User: How can a binder cover a largely helical surface where greasy side chains lie among serines and charged groups? Covering the former sheds water favorably, but buried polar groups need new partners. The target is a phospholipid transport system transporter-binding protein from Moraxellaceae.

Target sequence: MSNVATLTMQNTRLHLGGVVHFDNAEKVCQDGLELLKKSPNPLIVDMQALESSSSVVIAILLRWMRAANQAQQRLCIANMPDKLRAIVRVSGLTDAFSEVD

Starting 93-residue minibinder: GLRKPFREFLEIFRNAPLPDAADLLYLIIEVAIERFRGEERKELEKLRREFVRRIRKAKKDGASEEEIRKILRDFFRLLRDILGIRLDREELQ

Expert: The binder lays helix 2 across the site, flanked by helices 1 and 3. All structures and outcomes here are computed predictions, not measurements. Each variant is compared with the parent sequence, the best design up to that point.

User: Would D23N bind better or worse than the parent sequence?

Expert: Far worse, by prediction. In helix 2, binder Asp23 hydrogen-bonds to target Ser54 and the backbone of target Phe22. Asparagine loses these bonds, and binder Arg56 releases the backbone of the target's own Asp23. Since size hardly changes, the carboxylate probably matters as an acceptor.

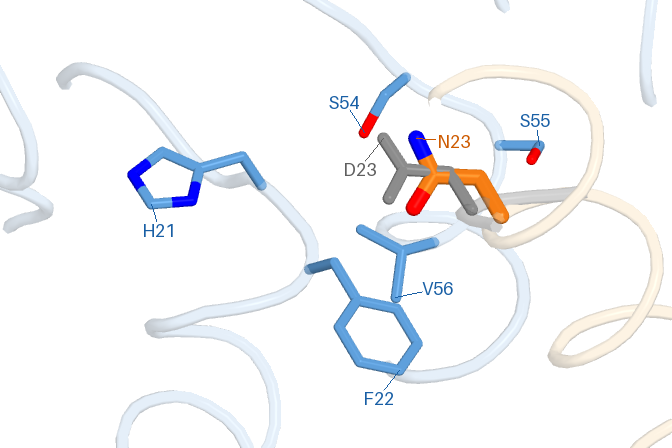
D23N near target Phe22, Ser54 and Val56, with the old side chain gray, the new one orange and target residues blue. Each close-up shows one of several predicted models, with close polar atoms joined by dashes; the text goes by what most predictions agree on, which may be fewer bonds.

User: Does D23N+L27F+E30D enhance binding?

Expert: No, predicted binding falls sharply, with no reliable placement on the target. In the parent's helix 2, Leu27 rests against target Ser55, Ile58 and Ala59, while Glu30 pairs with target Arg66. D23N is already damaging alone, so the effects of the other substitutions are unclear.

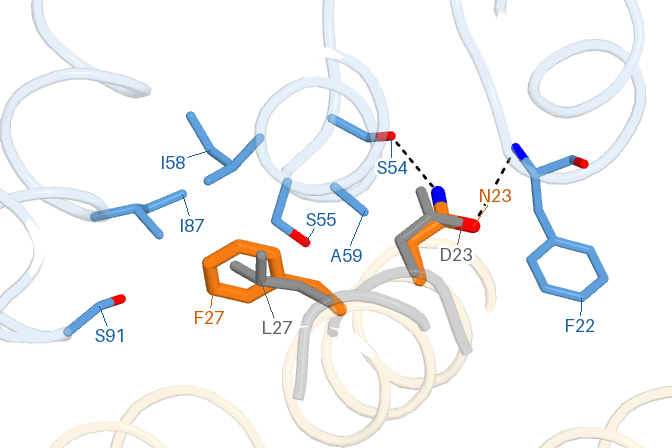
L27F and D23N near target Phe22, Ser54, Ile58 and Ala59.

User: Is it true that K59L would leave binding unaffected?

Expert: No, binding is expected to drop steeply. Lys59 in binder helix 3 forms a salt bridge with target Asp23. Leucine has no charge to offer, which may be why the complex becomes uncertain.

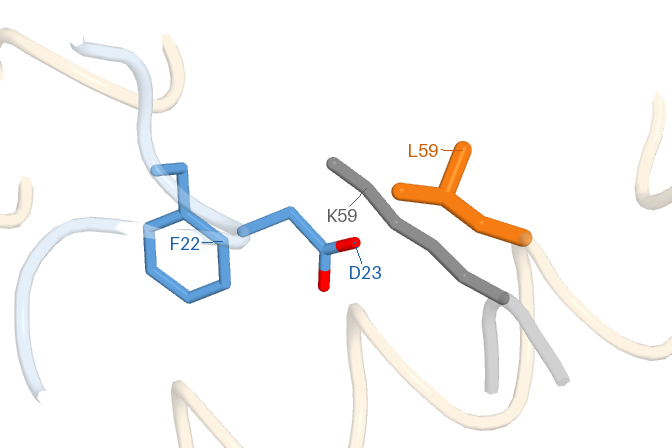
K59L beside target Phe22 and Asp23.

User: Is E30P a stronger binder or a weaker one?

Expert: A much weaker one in the prediction, with no dependable arrangement. Besides pairing with target Arg66, binder Glu30 lies along target Ala59, Leu62 and Arg63. Proline removes that reach and charge, and may also distort helix 2.

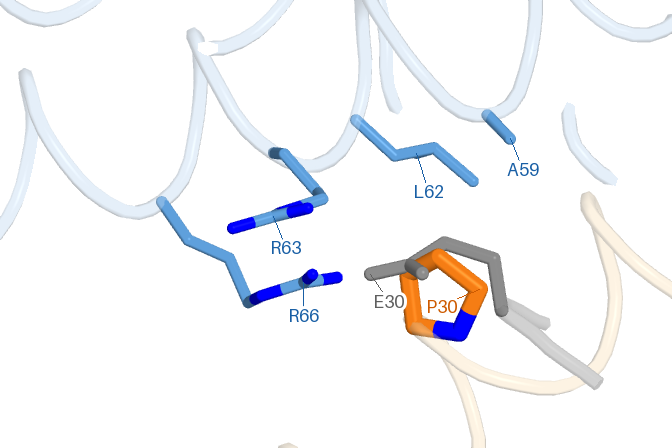
E30P facing target Ala59, Leu62, Arg63 and Arg66.

User: Would E30V bind better or worse?

Expert: Far worse, as modelled, again without a settled complex. Valine retains the backbone NH that proline lacks, so their shared problem is plausibly the missing long, acidic side chain.

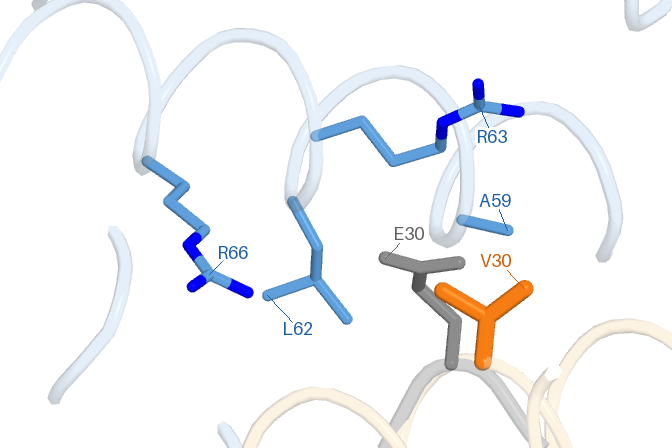
E30V facing target Leu62, Arg63 and Arg66.

User: Does D23R enhance binding?

Expert: No, it greatly reduces predicted binding, and the binder's position is unresolved. A long cation seems a poor replacement for the compact acceptor beside target Phe22 and Ser54. Like asparagine, it removes the carboxylate.

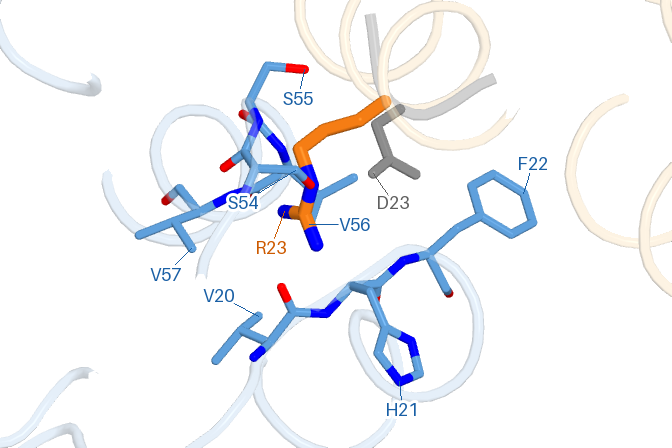
D23R overlaid on the parent's pose, near target Phe22, Ser54 and Val56.

User: Would L24Y+V31K+I55L leave binding unaffected?

Expert: No, computed binding drops. On binder helix 2, Tyr24 adds a hydrogen bond to target Ser91, and Lys31 bonds to that serine's backbone, whereas valine only grazed the area. Leu55 in helix 3 still meets target Phe22. However, binder Phe9 leaves Ser91, and binder Glu34 loses its salt bridge to target Arg66. These losses may outweigh the gains, though no single substitution can be blamed.

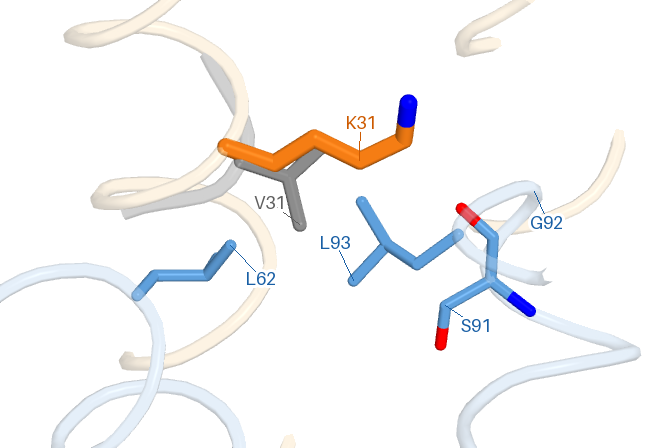
V31K near target Leu62, Ser91 and Leu93.

User: Which describes E8A, stronger or weaker?

Expert: A weaker binder, by prediction. Glu8 in binder helix 1 only brushes target Val90, and alanine makes no lasting contact. So small a change does not explain the decline.

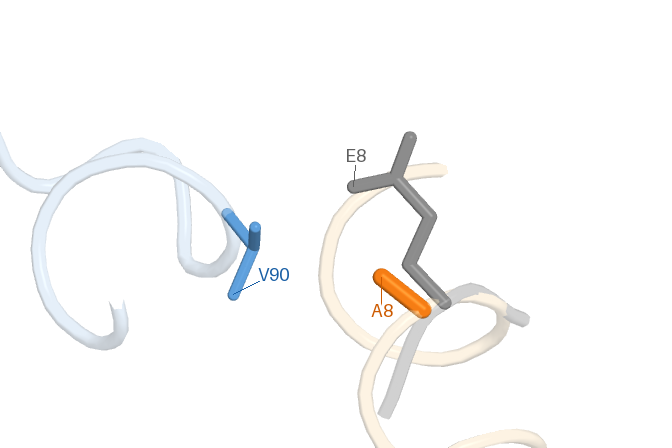
E8A beside target Val90.

User: Would Y26R bind better or worse than the parent sequence?

Expert: It is predicted to bind worse. Tyr26 in binder helix 2 covers target Phe22, Val56 and Ala59 and hydrogen-bonds to target Glu26 and Arg63. Arginine gains a salt bridge with Glu26, but abandons Ala59 and brings positive charge near Arg63. Binder Asp23 also loses its bond to Phe22, and binder Leu27 its packing against target Ser55. Tyrosine's neutral ring and hydroxyl seem better suited to this mixed patch.

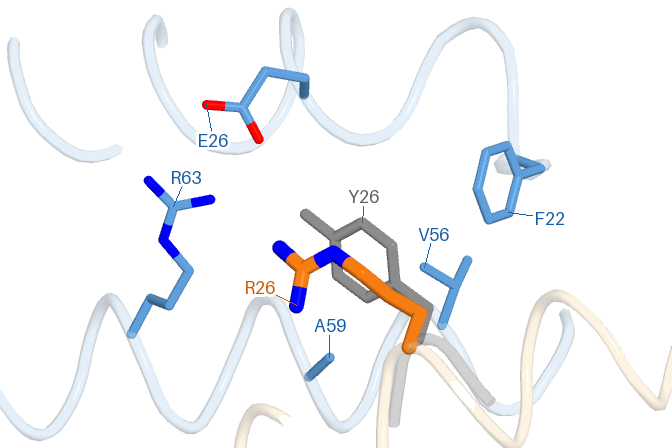
Y26R among target Phe22, Glu26, Val56 and Arg63.

User: Does E30F+E34R+I55T enhance binding?

Expert: No, modelled binding is far weaker, with no trustworthy docking. The variant removes the helix 2 acids that pair with target Arg66 and puts a smaller, polar residue beside target Phe22. Any of these could contribute.

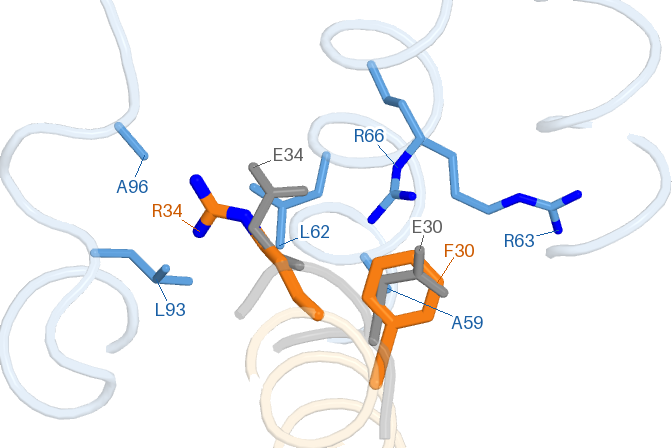
E30F and E34R near target Leu62, Arg63 and Arg66.

User: Is it true that A22I would leave binding unaffected?

Expert: No, predicted binding rises greatly, and this becomes the parent sequence. Ala22 in binder helix 2 already touches target Phe22. Isoleucine keeps that partner and probably buries more of its ring, a gain that comes despite binder Arg56 losing its backbone bond to target Asp23.

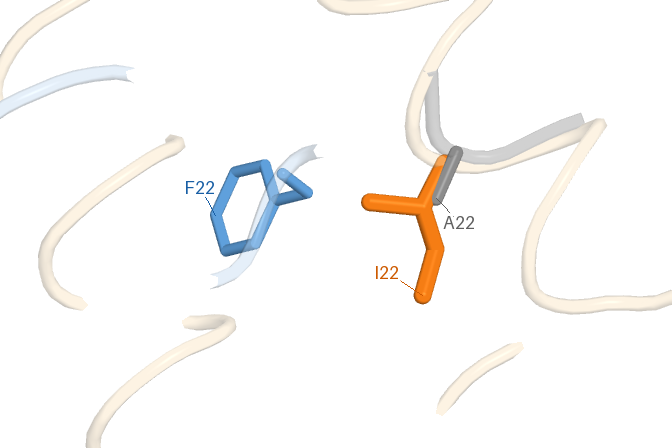
A22I beside target Phe22.

User: Is I33L stronger or weaker than this new parent?

Expert: Weaker, as computed. Either side chain at this helix 2 position only skims target Arg66, so the contacts leave the difference unexplained.

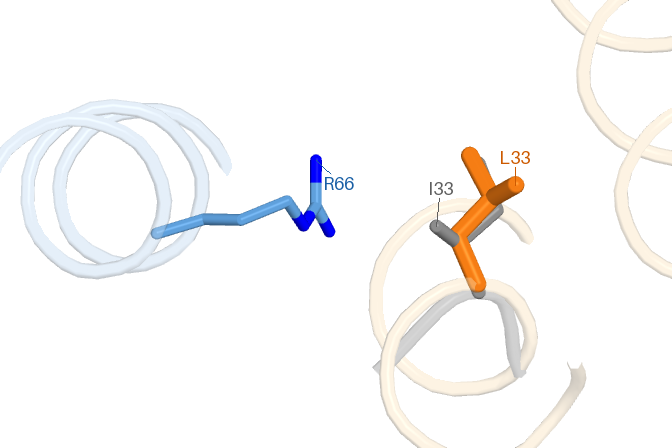
I33L beside target Arg66.

User: Would K4E+E8N+L83A bind better or worse?

Expert: Better, by prediction, so all three join A22I in the parent sequence. Binder Asn8 hydrogen-bonds to the backbone of target Val90, where glutamate had no stable contact, and binder Tyr26 gains packing against target Ala25. Binder positions 4, in helix 1, and 83, in helix 4, make no persistent target contact before or after. The new bond is a plausible cause, but no variant isolates it.

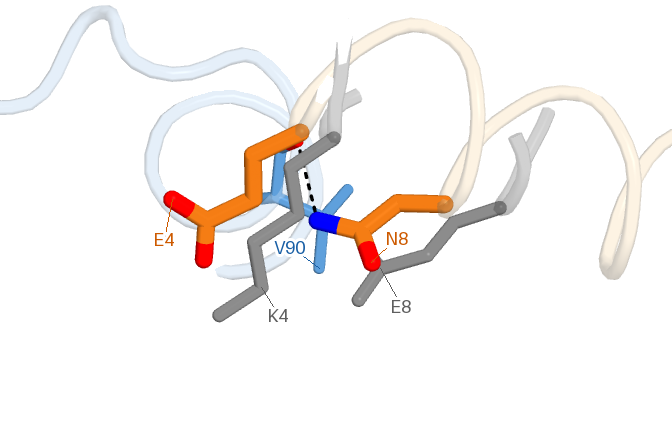
E8N and K4E, shown with target Val90.

User: Does L27N+R41K+K59E enhance binding?

Expert: No, expected binding falls steeply, and no clear complex emerges. Binder Asn27 puts a polar amide where leucine met target Ile58 and Ala59, while binder Glu59 would oppose target Asp23 with a like charge. R41K, in helix 3, retains the positive charge that lay near target Arg66. Their effects cannot be separated.

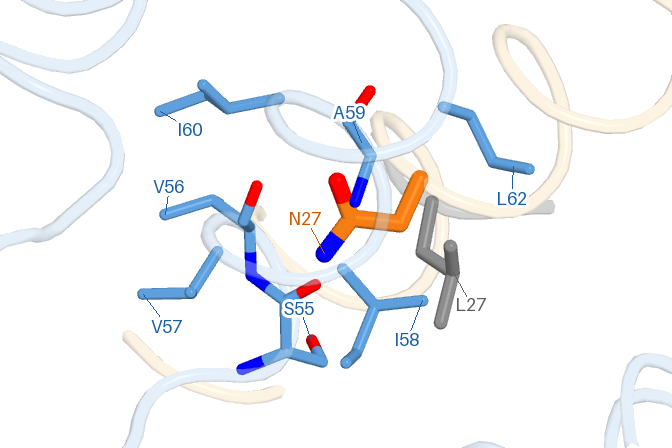
L27N overlaid on the parent's pose, near target Ser55, Ile58 and Ala59.

User: Would L24F leave binding unchanged?

Expert: No, predicted binding rises, and L24F is carried forward. Binder Leu24 made a backbone hydrogen bond to target Ser55; phenylalanine instead lies against target Val90 and Ser91. Binder Leu27 gains contact with Ser91, binder Val31 meets target Leu93, and binder Arg56 regains its bond to target Asp23. The added packing apparently outweighs binder Phe9 leaving Ser91 and binder Asp23 losing its bonds to target Phe22 and Ser55.

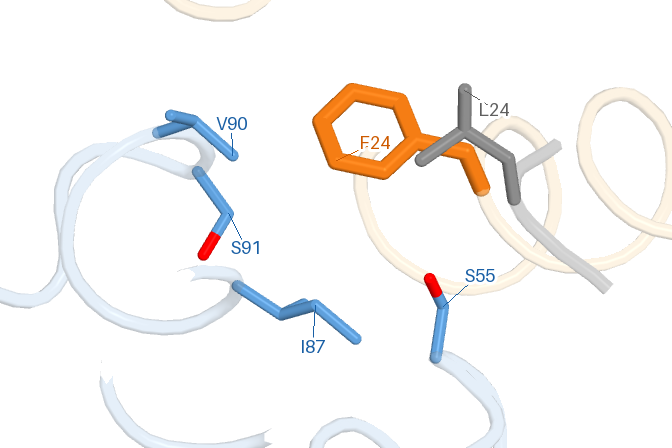
L24F near target Ser55, Ile87, Val90 and Ser91.

User: Which describes P5Y, a stronger binder or a weaker one?

Expert: A weaker one, as modelled. Pro5 in binder helix 1 sits against target Ser91. Tyrosine adds hydrogen bonds to the backbone of target Ser91 and Gly92, but binder Asn8 loses its bond to target Val90, and binder Phe24 loses its packing. The larger ring may displace these neighbors, a cost that new contacts elsewhere do not seem to repay.

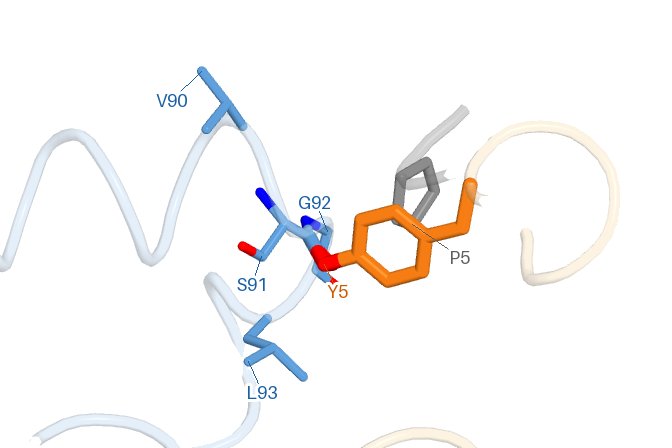
P5Y near target Val90, Ser91 and Gly92.

User: Would P5I+F24L+E34D bind better or worse?

Expert: Worse, by prediction. Binder Ile5 touches target Ser91 and Gly92, and binder Asp34 keeps the salt bridge to target Arg66. Binder Leu24 recovers its backbone bond to target Ser55, but the packing that came with phenylalanine disappears, as does the binder's Asn8 bond. Reversing L24F probably contributes, though the other substitutions may too.

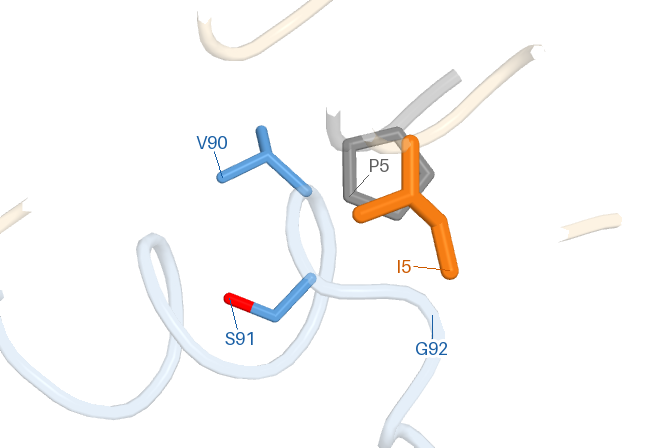
P5I near target Val90, Ser91 and Gly92.

User: Does K59R enhance binding?

Expert: No, predicted binding is essentially unaltered, and the parent keeps lysine. Arginine preserves the salt bridge to target Asp23. Together with K59L, this suggests that positive charge matters more here than exact shape.

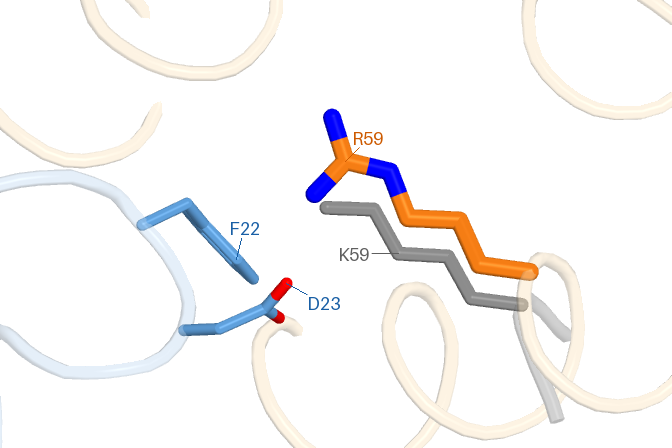
K59R beside target Phe22 and Asp23.

User: Which design is best overall?

Expert: The one carrying K4E+E8N+A22I+L24F+L83A, which is predicted to bind far better than the start, with a confidently modelled interface.

Final sequence: GLREPFRNFLEIFRNAPLPDAIDFLYLIIEVAIERFRGEERKELEKLRREFVRRIRKAKKDGASEEEIRKILRDFFRLLRDIAGIRLDREELQ

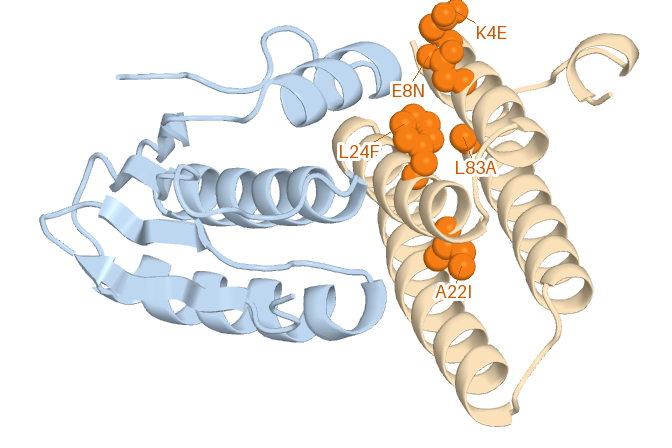
The final complex, with the target pale blue, the binder pale orange and side chains that differ from the start as orange spheres.

User: What does this target want from a binder?

Expert: The predictions favor a helix 2 that combines hydrophobic cover with well-placed acids. That means isoleucine at binder position 22 against target Phe22, phenylalanine at 24 against target Val90 and Ser91, and tyrosine at 26 across target Phe22, Val56 and Ala59. Binder Leu27 covers target Ile58, although its role is never tested alone.

For charge, they favor aspartate at binder position 23 beside target Ser54, glutamate at 30 and probably an acid at 34 facing target Arg66, and lysine or arginine at 59 opposite target Asp23. Binder Asn8 may help at the edge.

They disfavor removing those charges, adding positive charge near target Arg63, and introducing bulky residues whose new hydrogen bonds come at the expense of existing packing.